The target was pyridoxamine 5'-phosphate oxidase from Actinomycetes.

Target sequence: MTLPETVRRLVGAPHFAIVSTSNSDGRPQSSVVFVKCEDDGTIVFSTLRGRRKTRDLVRDSRLSLLVVSRVTGHYAEVRGRVEITADPGKELPVVMYQLYMGGQEPPPEPDADRVVVRIFPEHVNLFPPAKVGQSA

Starting minibinder sequence: MTEEEFEKIAASMIAGIRLIRESWIAEIKTNESPEGKRRSAAGLALVLRVAINSLRHFLETGEFDDIDQ

This is the structural model for those sequences.
């Protein structure tokens, strides 16, 4: 889907996001990630292949992402499915530090197995919602 | 998992929690709207609860999802 511009601005700013995945018994599991909105409308975050969220997503590629504005307190939920690809150069953490950490370099992680989780949005909720004409 | 590895992971999770708090509080301080400050503070409380729950889960079980930076 095409993200509404309001959502794209929210996800594209350096706000902390909450990702929720389905664990092995079907219960939601939530954690905090840095996110970046890509020009093509997908949303990415960096993680380790062995993390709980990654193992959950391999089992069930659906997730929910909640982004709350640090500025306004407004928020969006993005639901979608993911694809996971290797990041052997560990390039995405560098980008995230530029966005979130004022250009600091990420600490060295020589043994880390970094991956990119790419979210393809399927459904979006805004809070407050976008104005819709009242027909009543 | 060794005790040293356990302690390093917990320290990393605590550092992530501090990062969230410090960067978010800095943004709250620049907001000139009392309503905006209140909404932003509520958002901070929500995100911190998630990060702290991840730490608690790790301390209890050894499983973790750290803040991914």
């Amino acid at each position: 889907m095409t993200l509404p511009e309001t959502v794209r601005r929210l996800v594209g700013a350096p706000h902390f996001a909450i990702v929720s995945t389905s664990n092995s018994d079907g219960r939601p599991q939530s954690s905090v990630v840095f996110v970046k909105c890509e020009d093509d409308g997908t949303i990415v975050f960096s993680t380790l292949r062995g993390r709980r969220k990654t193992r959950d997503l391999v089992r069930d590629s659906r997730l929910s992402l909640l982004v709350v504005s640090r500025v306004t307190g407004h928020y969006a939920e993005v639901r979608g499915r993911v694809e996971i690809t290797a990041d052997p150069g560990k390039e995405l953490p560098v980008v995230m530090y530029q966005l979130y950490m004022g250009g600091q370099e990420p600490p060295p992680e020589p043994d880390a197995d970094r991956v990119v989780v790419r979210i393809f949005p399927e459904h979006v909720n805004l809070f407050p919602p976008a104005k819709v004409g009242q027909s009543a | 998992m060794t005790e040293e590895e356990f302690e390093k992971i917990a320290a990393s999770m605590i550092a992530g929690i501090r990062l969230i708090r410090e960067s978010w509080i800095a943004e709250i301080k620049t907001n000139e709207s009392p309503e905006g400050k209140r909404r932003s503070a509520a958002g901070l409380a929500l995100v911190l609860r998630v990060a702290i729950n991840s730490l608690r889960h790790f301390l209890e079980t050894g499983e973790f999802d750290d803040i991914d930076q």

Every structure and binding outcome here was predicted, and nothing was measured.

The first round changed the binder's Arg39 to Leu and His57 to Gln, and the prediction put it about level with the start. In the second helix, Arg39 had hydrogen bonded to the backbone of target Thr72 and rested against Gly73, whereas Leu only grazed them. Gln57 gained a hydrogen bond to target Gln29. Loss and gain may have cancelled, or neither mattered much. The start remained the working design.

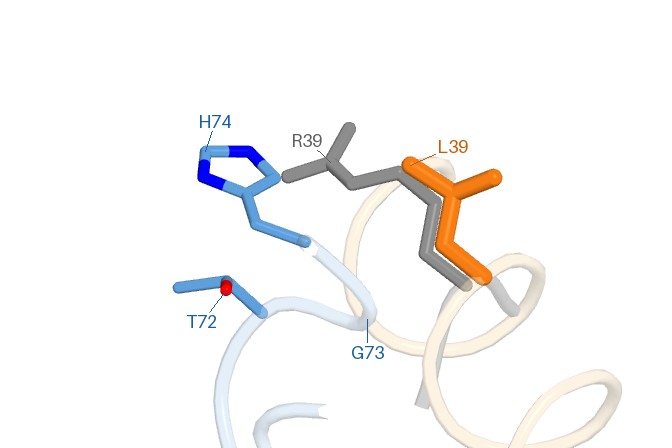
Binder Arg39 to Leu beside target Thr72, Gly73 and His74, with the old side chain gray, the new one orange and target residues blue. Each close-up shows one of several predicted models, with close polar atoms joined by dashes; a bond that most other predictions lack is treated as absent in the text.

Round two combined Val50 to Glu, Asp66 to Gly and Ile67 to Val in the binder. It came out behind in the prediction and was dropped. No reliable bound arrangement emerged, so only the old contacts offered clues. Val50, in the second helix, had sat against target strand residues Ile18, Ser30, Ser31 and Val32. Burying a charge there was plausibly costly, although the two loop replacements could have contributed.

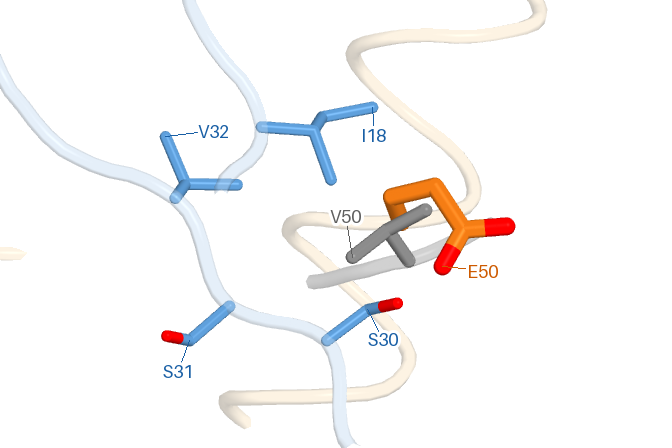
Binder Val50 to Glu, with target Ile18, Ser30, Ser31 and Val32.

Binder Glu27 to Lys and Glu63 to His, in round three, came out far behind in the prediction, again without a trustworthy placement. Glu27 in the first helix had lain against target Arg70 and Val71, while loop residue Glu63 had formed salt bridges with target Arg52 and Arg55. Removing two acids near arginines probably spoiled the charge match, and neither replacement was kept.

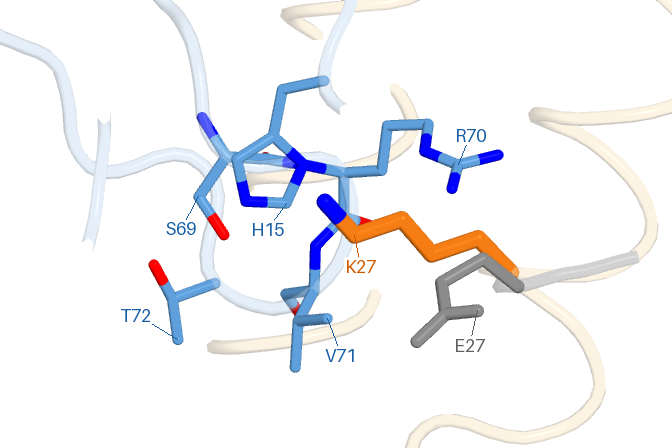
Binder Glu27 to Lys, laid onto the earlier design's pose, near target Arg70, Val71 and Thr72.

Round four changed binder Leu19 to Phe and Gly36 to Asp. The pair came out far ahead in the prediction and entered the working design. Like Leu before it, Phe19 in the first helix met target Phe16 and Met101, and its larger aromatic ring may have filled that hydrophobic patch better. In the second helix, Asp36 settled against target Thr72, which Gly had scarcely reached, and binder Arg39 also closed onto Thr72. The credit could not be divided between the replacements.

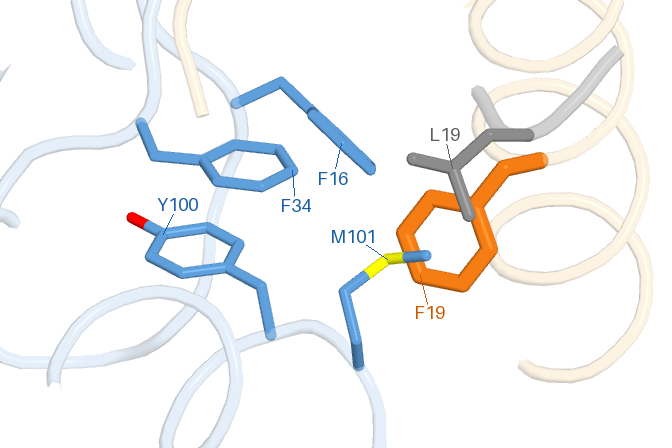
Binder Leu19 to Phe among target Phe16, Phe34, Tyr100 and Met101.

In round five, Phe64 to Ser and Asp65 to Asn in the binder's C-terminal loop left the prediction about even, so the working design stood. Ser gave up most of the ring's contact with target Arg51. Asn65, where Asp had been making little contact, lay against target Arg52 and Lys53 and hydrogen bonded to the latter. Elsewhere, binder Glu63 gained a salt bridge to target Arg52 and binder Ser23 lost a hydrogen bond to target Arg70, suggesting an even trade.

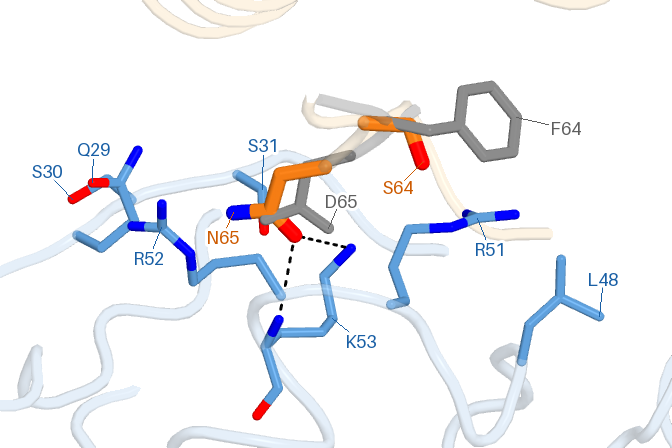
Binder Phe64 to Ser and Asp65 to Asn near target Leu48, Arg51, Arg52 and Lys53.

Binder Arg39 to His and Gln69 to Leu followed in round six, came out behind in the prediction and were set aside. The shorter His lost arginine's hydrogen bonds to target His74 and the Thr72 backbone, and binder Ser23 again let go of target Arg70. At the binder's tip, Leu69 found target Phe34 and Tyr97, but this and other new contacts apparently did not compensate.

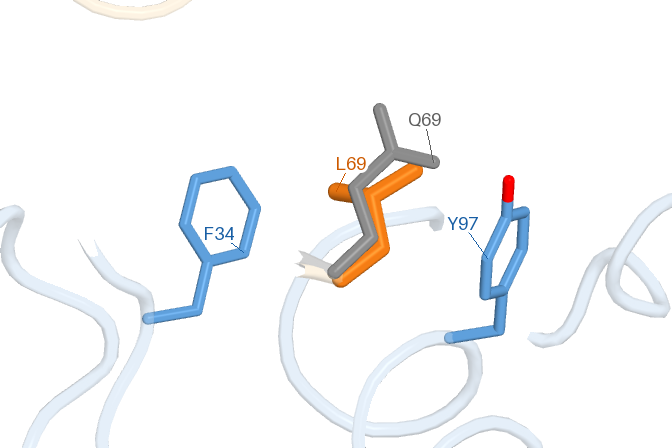
Binder Gln69 to Leu beside target Phe34 and Tyr97.

Round seven brought binder Ile9 to Glu, Asn31 to Ile and Asp66 to Gly. This variant came out ahead in the prediction and became the working design. Glu9 in the first helix formed a salt bridge with target Arg51, where Ile had lacked a stable partner. Between the helices, Ile31 exchanged a hydrogen bond to the backbone of target Val71 for packing against that residue.

Gly66 made little contact itself, but its flexibility may have helped its neighbors settle. Binder Phe64 gained contact with target Leu48 and a backbone hydrogen bond to Arg52, and binder Glu63 formed a salt bridge with that arginine, while binder Arg39 lost some packing. Gly66 had also been part of round two, a reminder that a combined result cannot judge each member.

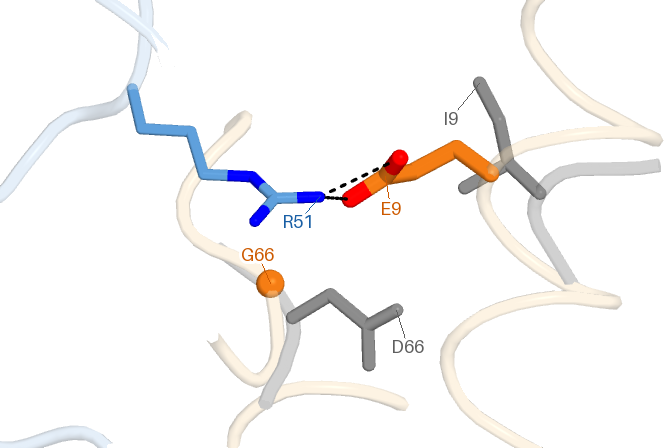
Binder Ile9 to Glu and Asp66 to Gly, with target Arg51.

With binder Asp65 to Trp and Gly66 to Asp, round eight came out far behind in the prediction. Asp65 had by now engaged target Lys53 through hydrogen bonds and a salt bridge, whereas Trp lay against target Gln29 instead. Asp66 made its own salt bridges to target Arg51 and Lys53, but binder Phe64, Ile67 and Asp68 lost packing against target Leu48, Val32 and Val33, respectively. The new charge pairs seemingly could not rescue a poorly seated loop.

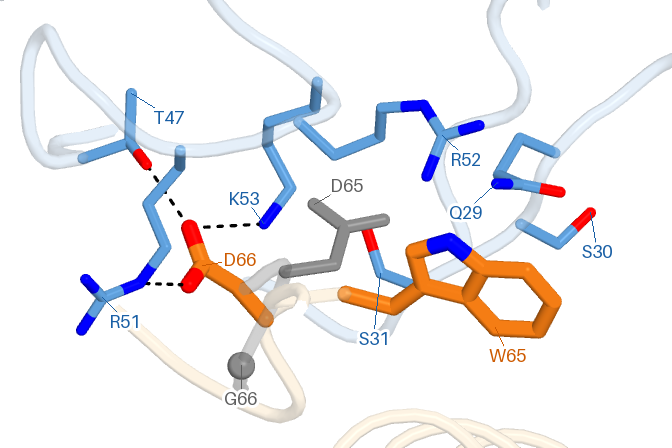
Binder Asp65 to Trp and Gly66 to Asp near target Gln29, Arg51, Arg52 and Lys53.

Round nine tried binder Ala51 to Val and Asp65 to Glu, and the prediction placed it far behind the working design. Locally, little looked amiss: Val51 in the second helix reached target Val32, and Glu65 kept the bonds to target Lys53. However, binder Glu9 lost its salt bridge to target Arg51, and binder Phe64 lost its hold on target Leu48 and the Arg52 backbone. Extra bulk at either site may have displaced these contacts.

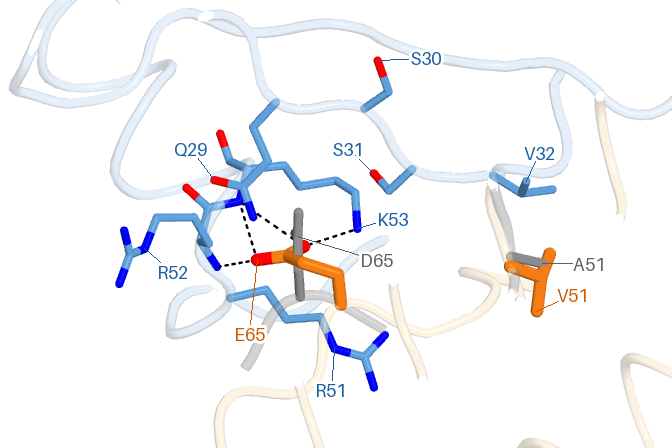
Binder Ala51 to Val and Asp65 to Glu around target Ser31, Val32, Arg52 and Lys53.

The replacements in round ten, binder Glu27 to Ser and Phe64 to Tyr, also came out far behind in the prediction. Ser27 still touched target Arg70 but no longer Val71. Along the same helix, binder Phe19 lost target Phe16, and binder Trp24 lost target Val68 and Arg70. Tyr64 hydrogen bonded to the backbone of target Gly50 but left Leu48. A loosened first helix was a plausible cause, even though the second gained contact with target Phe16.

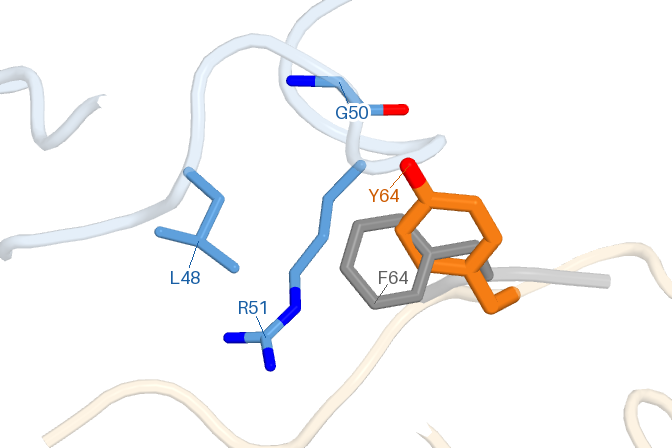
Binder Phe64 to Tyr beside target Leu48, Gly50 and Arg51.

Round eleven paired binder Arg39 to His with Gly66 to Ala and fell far behind in the prediction. His again lacked the hydrogen bonds to target Thr72 and His74. Ala66 made no lasting contact, while binder Asp65 lost hydrogen bonds to target Lys53 and binder Asp68 slipped off target Val33. Glycine allows backbone shapes that alanine disfavors, which could explain the loop's losses, though His39 may have shared the blame.

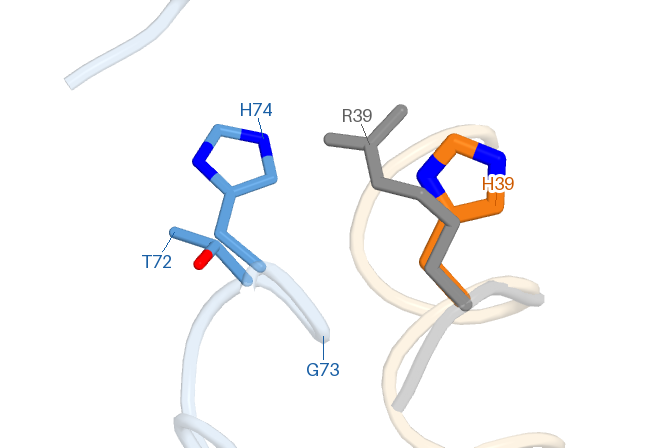
Binder Arg39 to His, with target Thr72, Gly73 and His74.

In round twelve, binder Ser40 to Thr, Glu63 to Lys and Ile67 to Phe came out far behind in the prediction. The complex was too uncertain for new contacts to be read. Ser40 in the second helix had hydrogen bonded to the backbone of target Arg70, and Ile67 had touched target Val32, so larger side chains might have crowded either site. Lys63 put a positive charge where Glu had paired with target Arg52 and Arg55, making repulsion another candidate.

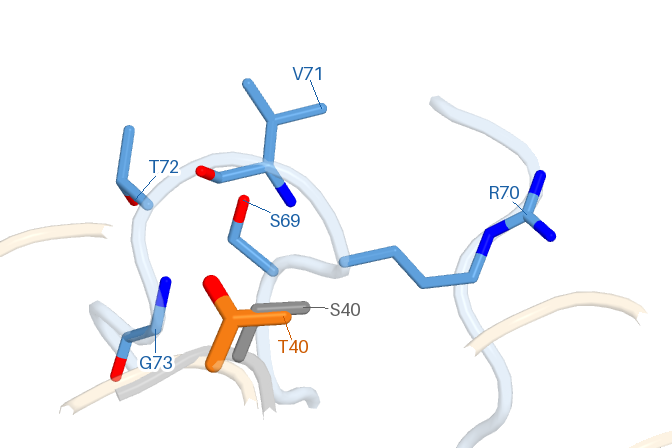
Binder Ser40 to Thr beside the target stretch from Ser69 through Gly73.

Round thirteen changed binder Phe19 to Leu, Arg39 to Ala and Val50 to Ala, which left it far behind in the prediction. Each side chain shrank and lost something. Leu19 no longer reached target Tyr100, Ala39 lacked the hydrogen bonds to target Thr72 and His74, and Ala50 kept target Ile18 but lost Ser30, Ser31 and Val32. This fitted a benefit from Phe19 without isolating it.

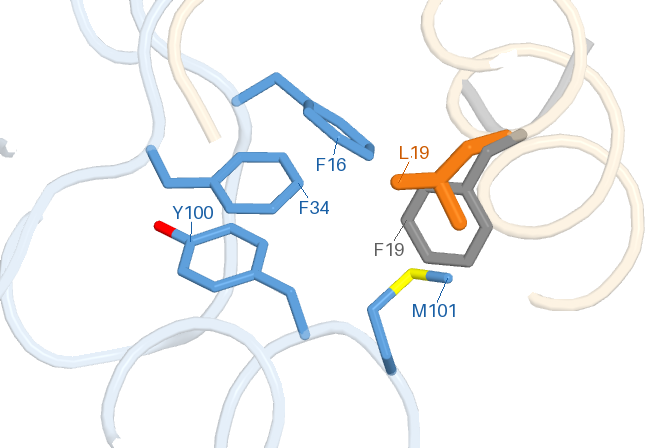
Binder Phe19 to Leu among target Phe16, Phe34, Tyr100 and Met101.

Binder Asp65 to Asn and Gln69 to Arg, in round fourteen, came out ahead in the prediction and were carried into the working design. Asn, nearly the same shape as Asp, preserved the backbone interactions with target Lys53 and replaced the salt bridge with a hydrogen bond. Arg69 lay against target Phe34 and Tyr97 as Gln had, without the hydrogen bond to Tyr97. Arginine can interact favorably with aromatic rings, but the contacts did not clearly explain the gain.

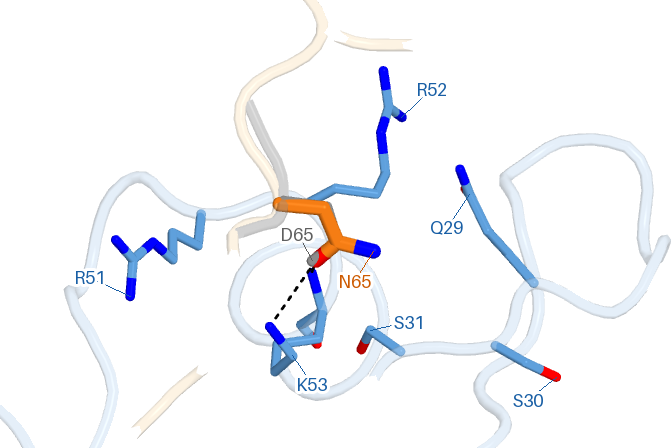
Binder Asp65 to Asn near target Arg51, Arg52 and Lys53.

Round fifteen introduced binder Ile20 to Pro and Phe64 to Arg, and came out far behind in the prediction. Pro20 still touched target Phe16, but proline lacks the backbone hydrogen that a helix uses and may have strained the first helix. Arg64 kept the backbone bond to target Arg52 while losing the packing against Leu48, Gly50 and Arg51, and it brought positive charge to an already basic surface.

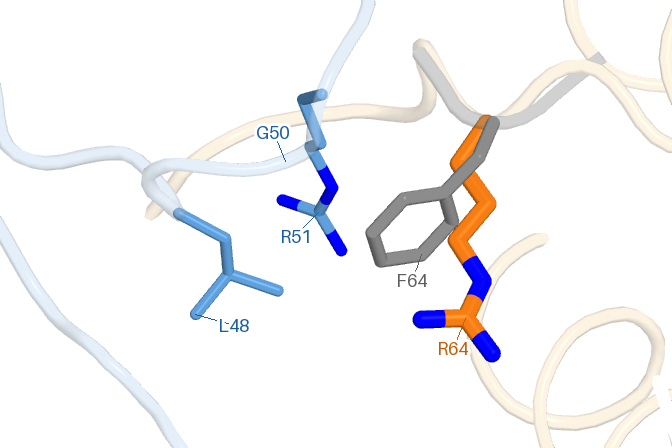
Binder Phe64 to Arg beside target Leu48, Gly50 and Arg51.

For round sixteen, binder Phe64 to Ser and Asn65 to Asp came out about level in the prediction, leaving the working design unchanged. Ser64 only brushed the target, but Asp65 formed a salt bridge with target Arg52, and binder His57 hydrogen bonded to that same arginine. As in round five, new polar contacts may have offset the missing ring.

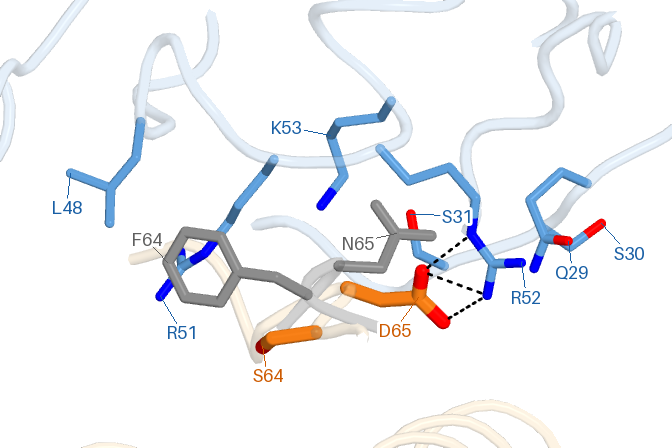
Binder Phe64 to Ser and Asn65 to Asp near target Ser31, Leu48, Arg52 and Lys53.

The best design overall was that of round fourteen, far ahead of the start in the prediction. It carried Ile9 to Glu, Leu19 to Phe, Asn31 to Ile, Gly36 to Asp, Asp65 to Asn, Asp66 to Gly and Gln69 to Arg.

Final sequence: MTEEEFEKEAASMIAGIRFIRESWIAEIKTIESPEDKRRSAAGLALVLRVAINSLRHFLETGEFNGIDR

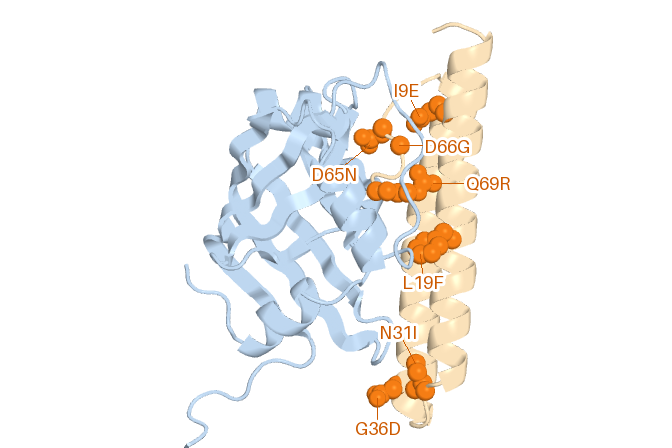
The whole final complex, with the target pale blue, the binder pale orange and side chains that differ from the start as orange spheres.

Because replacements always came in groups, preferences at single positions remained inferences. The predictions favored a hydrophobic face on the binder's helices: Phe19 against target Phe16, Phe34, Tyr100 and Met101, binder Ile20 and Trp24 beside target Phe16, and binder Leu46, Val47 and Val50 over target Ile18. Along the target stretch from Arg70 to Gly73, they favored binder Glu27, Ile31, Asp36, a small polar Ser40 and a long Arg39, although Leu39 was tolerated once.

Facing the target's basic Arg51, Arg52 and Lys53, the predictions favored acids at binder positions 9 and 63, a compact Asn or Asp at 65 and Gly at 66. Binder Asp68, never varied, tied the loop down through backbone bonds and salt bridges, and binder Arg69 covered target Phe34 and Tyr97. Binder Phe64 packed well but could give way to Ser. The variants to avoid, by these predictions, were those with positive charge facing the target's arginines, a charged or smaller residue at binder position 50, more bulk at 65 or 66, or proline within the first helix.